Q: What surface does this nanobody cover on its target, a KaiB domain protein from Desulfobacterales?

A: A helix, the neighbouring strand and nearby loops. All structures and binding effects here come from computation, with no experimental measurements.

Q: These are the starting sequences, each numbered sequentially, without antibody numbering.

Target: MERYIFNLFIAGQDKVNKIAIKSLTSICEKYLKNNYELNIIDIEEHPEIADKKKIIAIPTLIKELPDPVQKIIGDLSDIKNLEIELGLENL

Binder: QVQLQESGGGLVQPGGSLRLSCAASGFTSRFIVMGWFRQAPGKEREFVAASILVIGRTNYADSVKGRFTISTDNAKNTVYLQMNSLNSGDTAVYYCAAPVNVGSRRFYPSGYDYWGQGTQVTVSS

Predicted structure:
């Protein structure tokens, strides 16, 4: 199984950000188990990264690996939609 | 500033039990995973247990499965390691740790960015 690398961009301890973290972690553990890394990047702690990656909304999820790169912006609480958009149901 | 502090170590007889605590402070957004590691004299730091706190998922090293249990007290930002049926192979300094990330690196010390100072567990024969 190919290794998955996700970057999740959040700001602070907003409830929406915490839900996104929970949803993504659940999906990754369900489908990817030990074949993923989910990097959680708080743009309040790392504003230079947000600028370089042109992050204009939070939360934003970027799947860096495997190819192709995918970017998902906005409400990440819909687990079924995330599974479909990331193609994880085909695993 | 992120800080982790272990407590609860001590001297115990074979077959005995101890409960370790890891109190966490300074986390503003990232109290998501906690890991327990141990290091015996002359050995590398090794994985013991981990919890993905936001979903309640736990993982244990094979050598401690069935004997050790992670639990949490979210009101106190504290993670516990209940250690039962201890034997001489469990003698080590125990560390709690927290990463900035979630994933497969939680099984390795290199996947963790914040570490406590450790608490000694000694199982005497």
């Amino acid at each position: 199984m190919e290794r998955y690398i996700f970057n999740l961009f959040i700001a602070g301890q907003d409830k929406v950000n915490k839900i996104a973290i929970k949803s993504l972690t659940s999906i990754c553990e369900k489908y990817l188990k030990n074949n993923y890394e989910l990097n959680i990047i708080d743009i309040e702690e790392h504003p230079e990264i947000a600028d370089k990656k042109k992050i204009i909304a939070i939360p934003t999820l970027i799947k860096e690996l495997p190819d192709p790169v995918q970017k998902i912006i906005g409400d990440l609480s819909d687990i079924k939609n995330l599974e479909i958009e990331l193609g994880l149901e085909n695993l | 500033q992120v800080q982790l502090q272990e407590s609860g170590g001590g001297l115990v007889q074979p077959g005995g039990s101890l409960r370790l605590s890891c109190a966490a402070s300074g986390f503003t957004s990232r109290f998501i995973v906690m890991g327990w590691f141990r290091q015996a004299p002359g050995k590398e730091r090794e994985f013991v247990a981990a919890s993905i706190l936001v979903i309640g998922r736990t993982n244990y090293a094979d050598s401690v499965k069935g004997r050790f249990t992670i639990s949490t007290d979210n009101a106190k930002n504290t993670v516990y390691l209940q250690m039962n049926s201890l034997n001489s192979g469990d003698t080590a300094v125990y560390y709690c740790a927290a990463p900035v990330n979630v994933g497969s690196r939680r099984f390795y010390p290199s996947g963790y960015d914040y570490w406590g100072q450790g608490t000694q567990v000694t199982v005497s024969s």

In CDR1, S29 hydrogen-bonds to target D42; in CDR2, I52 rests against target E29. Are S29I and I52Y tolerated without loss of affinity?

A: No, predicted affinity drops sharply, and no reliable binding mode emerges. Isoleucine cannot make serine's hydrogen bond, and tyrosine may crowd the helix.

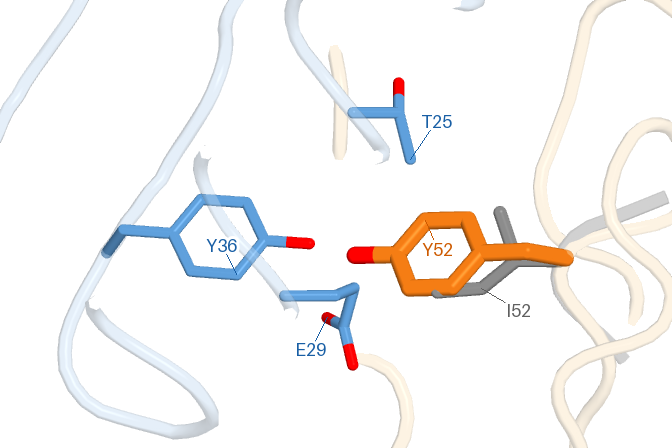
I52Y on the earlier pose beside target T25, E29 and Y36, with old side chains gray, new ones orange and target residues blue. Throughout, dashed lines are the polar contacts of just the one model drawn; a bond that most other predictions lack is treated as absent in the text.

Q: Besides that S29 bond, F31 has no lasting contact and CDR3's V100 grazes target I40. How would S29D, F31I and V100L change engagement?

A: They strengthen predicted engagement, making this variant the incumbent, the best design so far. D29 meets target Q13 and forms a salt bridge with K18, while binder R30 pairs with target D42. Charge pairing plausibly helps, though no mutation is isolated.

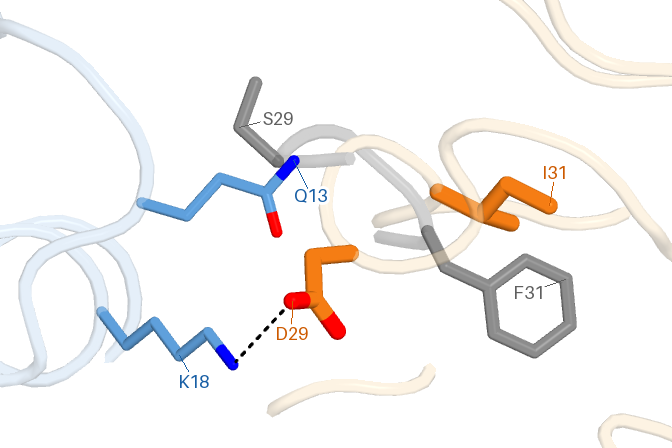
S29D and F31I near target Q13 and K18, with the old binder on the new pose.

Q: R57 pairs with target E29, N101 contacts E37 and N39, and V102 lies against L38, bonding backbone to backbone. Are R57K, N101L and V102K worth it?

A: Probably not; predicted binding falls steeply, with no trustworthy pose. Losing a polar group and pushing lysine against a hydrophobic residue could both hurt.

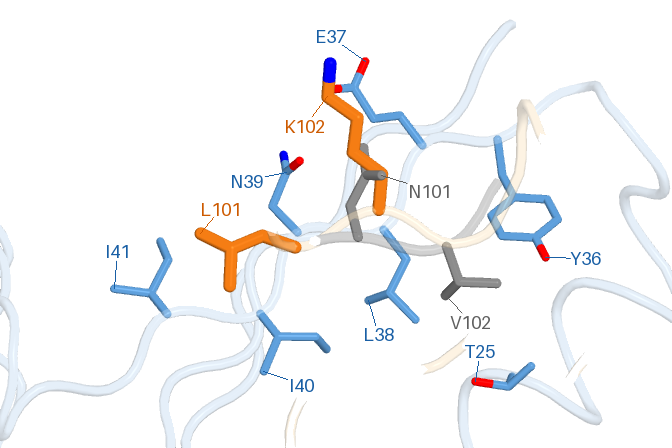
N101L and V102K beside target Y36 through I41.

Q: I55 sits on target T25 and E29, and R105 forms a salt bridge with E37. What happens to affinity with I55Y and R105H?

A: Predicted affinity falls a long way, and the binder's placement is uncertain. Tyrosine may fit the helix poorly, and histidine is shorter than arginine and mostly uncharged.

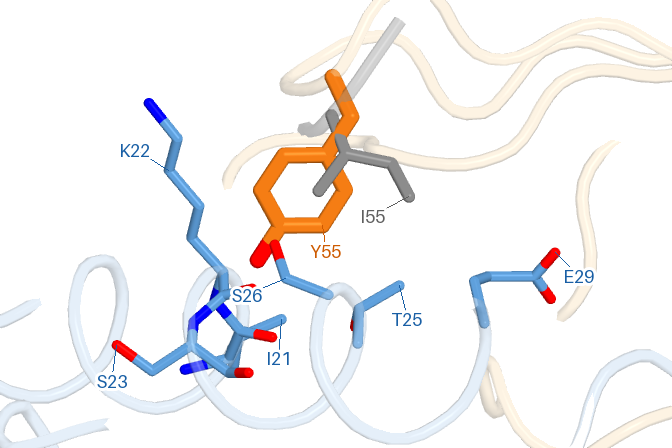
I55Y on the earlier pose near target K22, T25, S26 and E29.

Q: I32 touches target I21 and I40, while R57 pairs with E29. Which direction does affinity move with I32F and R57S?

A: Upward in the prediction, so both carry forward. S57 gives up the salt bridge, while F32 keeps both isoleucine contacts. Its larger ring may cover that hydrophobic patch better.

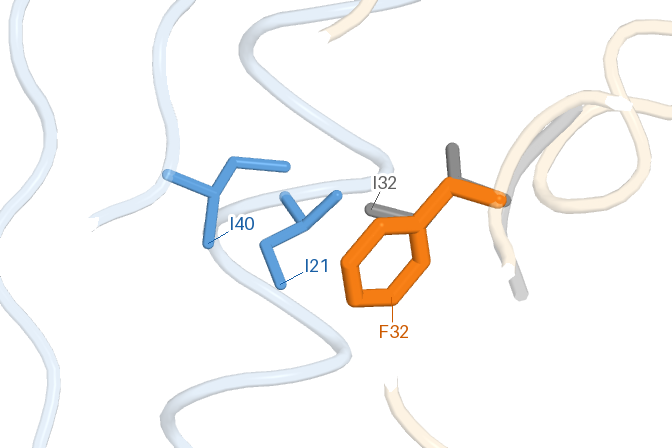
I32F beside target I21 and I40.

Q: I55 now spans target K22, T25, S26 and E29, S104 hydrogen-bonds to N34 and Y36, and R105 pairs with E37. Suppose I55V, S104P and R105S were introduced?

A: Binding would probably weaken greatly. V55 reaches only target T25 and S26, and S105 replaces the salt bridge with a hydrogen bond. P104 loses serine's bonds, having neither a hydroxyl nor a backbone NH, a likely cost beside a strand.

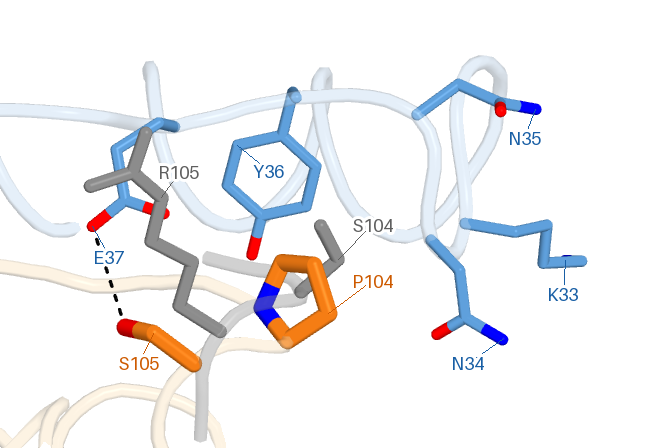
S104P and R105S beside target N34, Y36 and E37.

Q: D29 leans on target Q13, and F107 brushes N34. Are D29I and F107H tolerated?

A: No, much of the predicted affinity is lost. Neither new residue holds a contact, and binder N101 lets go of target E37. Isoleucine may suit this polar edge poorly.

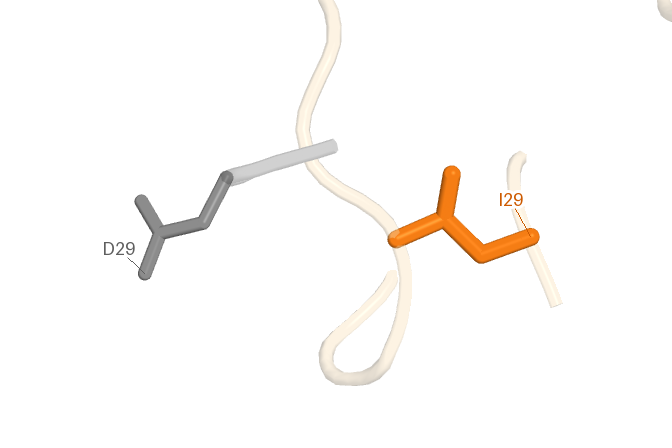
D29I with the old binder on the new pose, and no target residue close enough to draw.

Q: V54 and I55 cover the target helix around T25, while V102 touches Y36 and bonds to L38. How would V54D, I55E and V102F change engagement?

A: They greatly weaken modelled engagement. F102 keeps the backbone bond, but D54 only skims target K22 and E55 contacts just T25 and S26. Acids probably make poor substitutes for hydrophobic packing here, especially near the target's acidic E29.

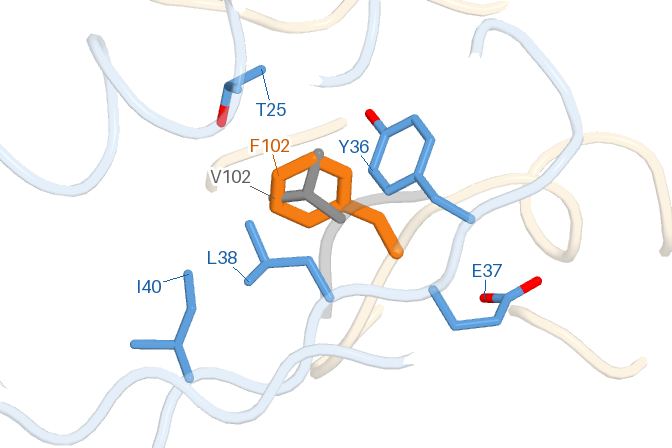
V102F among target T25, Y36, L38 and I40.

Q: Neither S57 nor P99 holds a target contact. Are S57R and P99A worth it?

A: Probably, yes. A gain is predicted, and this becomes the incumbent. R57 recovers its salt bridge with target E29, and binder S104 bonds to target E37. The restored charge likely helps, though A99, still without contacts, could alter the loop's flexibility.

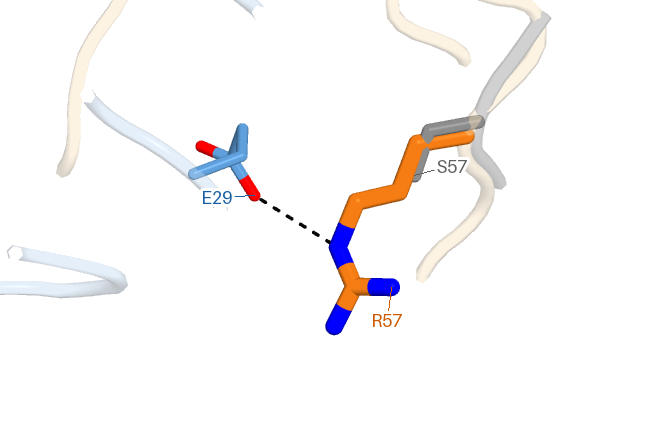
S57R beside target E29.

Q: L100 grazes target I40, G103 skims Y36 and E37, and R105 holds E37. What happens to affinity with L100D, G103N and R105H?

A: It falls heavily in the model. D100 has no lasting contact, N103 adds little, and H105 bonds to target R3 instead. Binder S104 also releases target E37, so a looser grip there may be responsible.

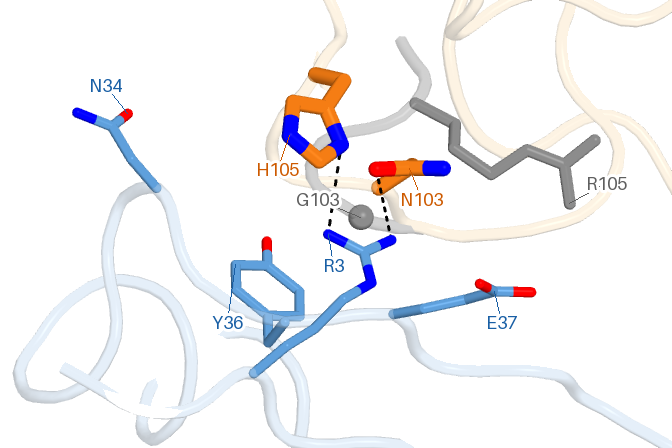
R105H and G103N near target R3, N34, Y36 and E37.

Q: N101 lightly touches target L38 and N39, and R106 forms a salt bridge with E29. Which direction does affinity move with N101M and R106F?

A: Far downward, by prediction, with no convincing complex. Phenylalanine cannot pair with a carboxylate, and methionine removes a polar amide; either could matter.

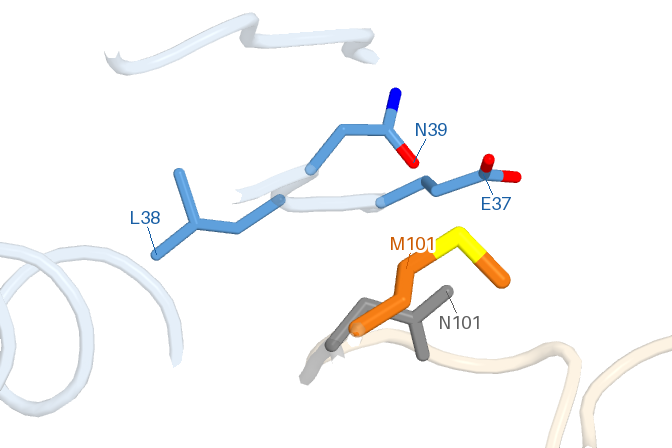
N101M beside target E37, L38 and N39.

Q: D29 now only brushes target Q13 and K18, and G103 skims Y36 and E37. Suppose D29E and G103L were introduced?

A: Binding would probably be much weaker. The new glutamate approaches target E45, a like charge, and binder R30 loses its bridge there. L103 barely makes contact, while binder S104 releases target E37. Repulsion and a distorted loop are both plausible.

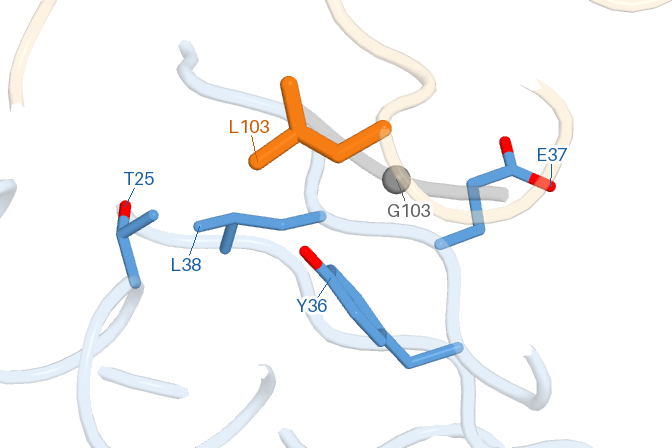
G103L near target T25, Y36, E37 and L38.

Q: I55 rests on target T25 and E29, with G103 still skimming the strand. Are I55H and G103K tolerated?

A: No, predicted affinity suffers badly and the pose is unresolved. A polar ring may pack worse than isoleucine, and lysine lacks glycine's backbone freedom.

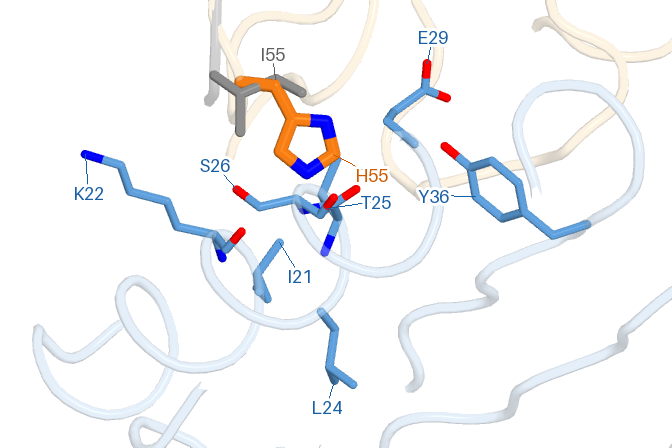
I55H on the earlier pose near target T25, S26, E29 and Y36.

Q: F32 covers target I21 and I40. How would F32V, together with G103R at that light strand contact, change engagement?

A: They weaken predicted engagement. V32 no longer reaches target I21. R103 gains a salt bridge with target E37, but binder S104 and R105 lose their hydrogen bonds to it, so the new pair apparently cannot offset the losses.

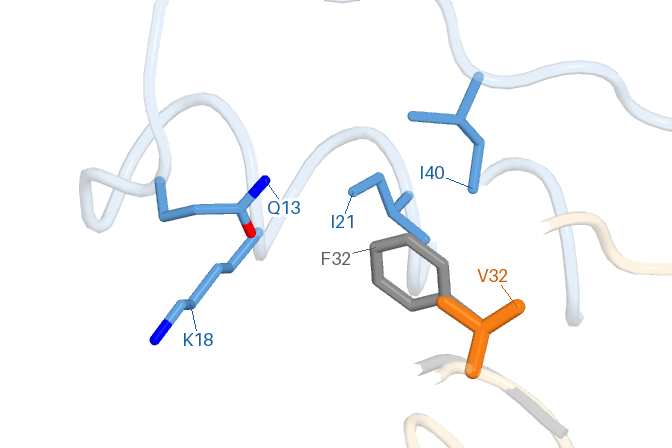
F32V near target Q13, K18, I21 and I40.

Q: I55 lies on the target helix, L100 grazes I40, and N101 brushes L38 and N39. Are I55H, L100M and N101E worth it?

A: Probably not; a large fall is predicted, without a dependable pose. Histidine may pack poorly, and glutamate could repel target E37, but the cause stays open.

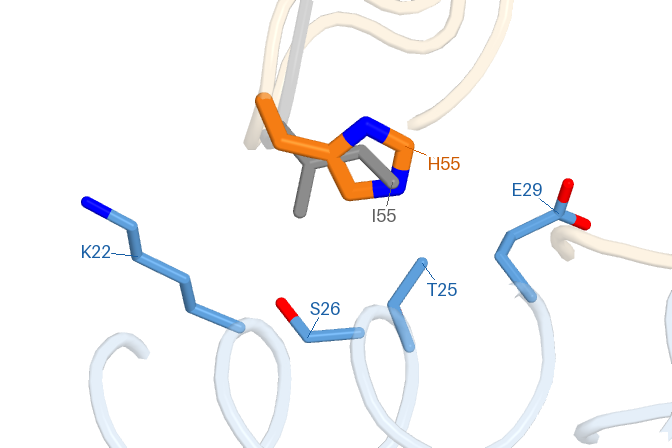
I55H on the earlier pose beside target K22, T25, S26 and E29.

Q: N101 and G103 touch the strand lightly, while V102 meets target Y36 and bonds to L38. What happens to affinity with N101S, V102M and G103L?

A: Computed affinity falls sharply, with no credible placement. Changing three consecutive residues may disrupt the loop's fit along the strand.

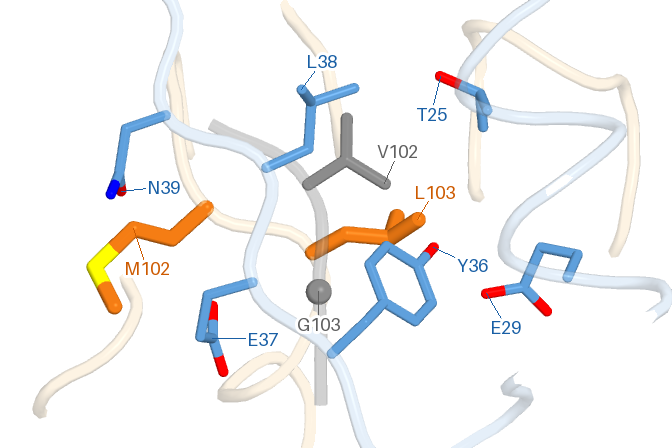
V102M and G103L on the earlier pose near target T25, Y36, E37 and L38.

Q: Which design comes out best overall?

A: The one carrying S29D, F31I, I32F, P99A and V100L, with R57 restored. Its predicted binding is far better than the start's, though confidence in its interface is moderate.

Final binder: QVQLQESGGGLVQPGGSLRLSCAASGFTDRIFVMGWFRQAPGKEREFVAASILVIGRTNYADSVKGRFTISTDNAKNTVYLQMNSLNSGDTAVYYCAAALNVGSRRFYPSGYDYWGQGTQVTVSS

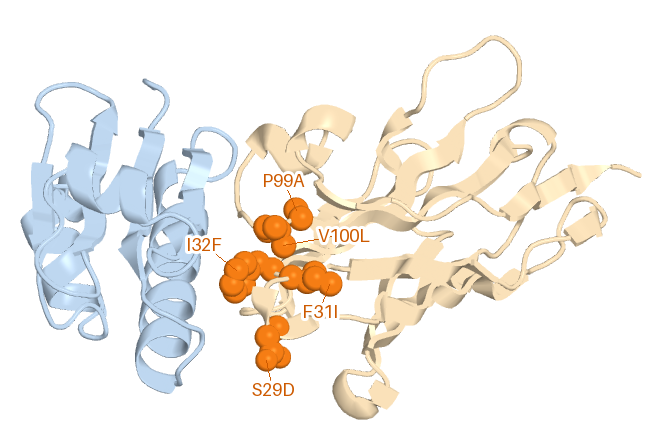
The final complex, with the target pale blue, the binder pale orange and side chains differing from the start as orange spheres.

Q: What does this target want from a binder?

A: The predictions favor hydrophobic cover: F32 over target I21 and I40, and aliphatic I52, V54 and I55 along the helix. They favor arginines facing acids, with binder R57 and R106 at target E29, R30 at E45 and R105 against E37. Along the target strand, they favor V102 bonding to the L38 backbone, a flexible G103, and S104 hydrogen-bonding to N34, Y36 and E37.

They disfavor rings or acids at binder position 55, side chains at 103, replacing N101, and exchanging D29 for isoleucine or glutamate. Since every variant combines mutations, these preferences remain inferences.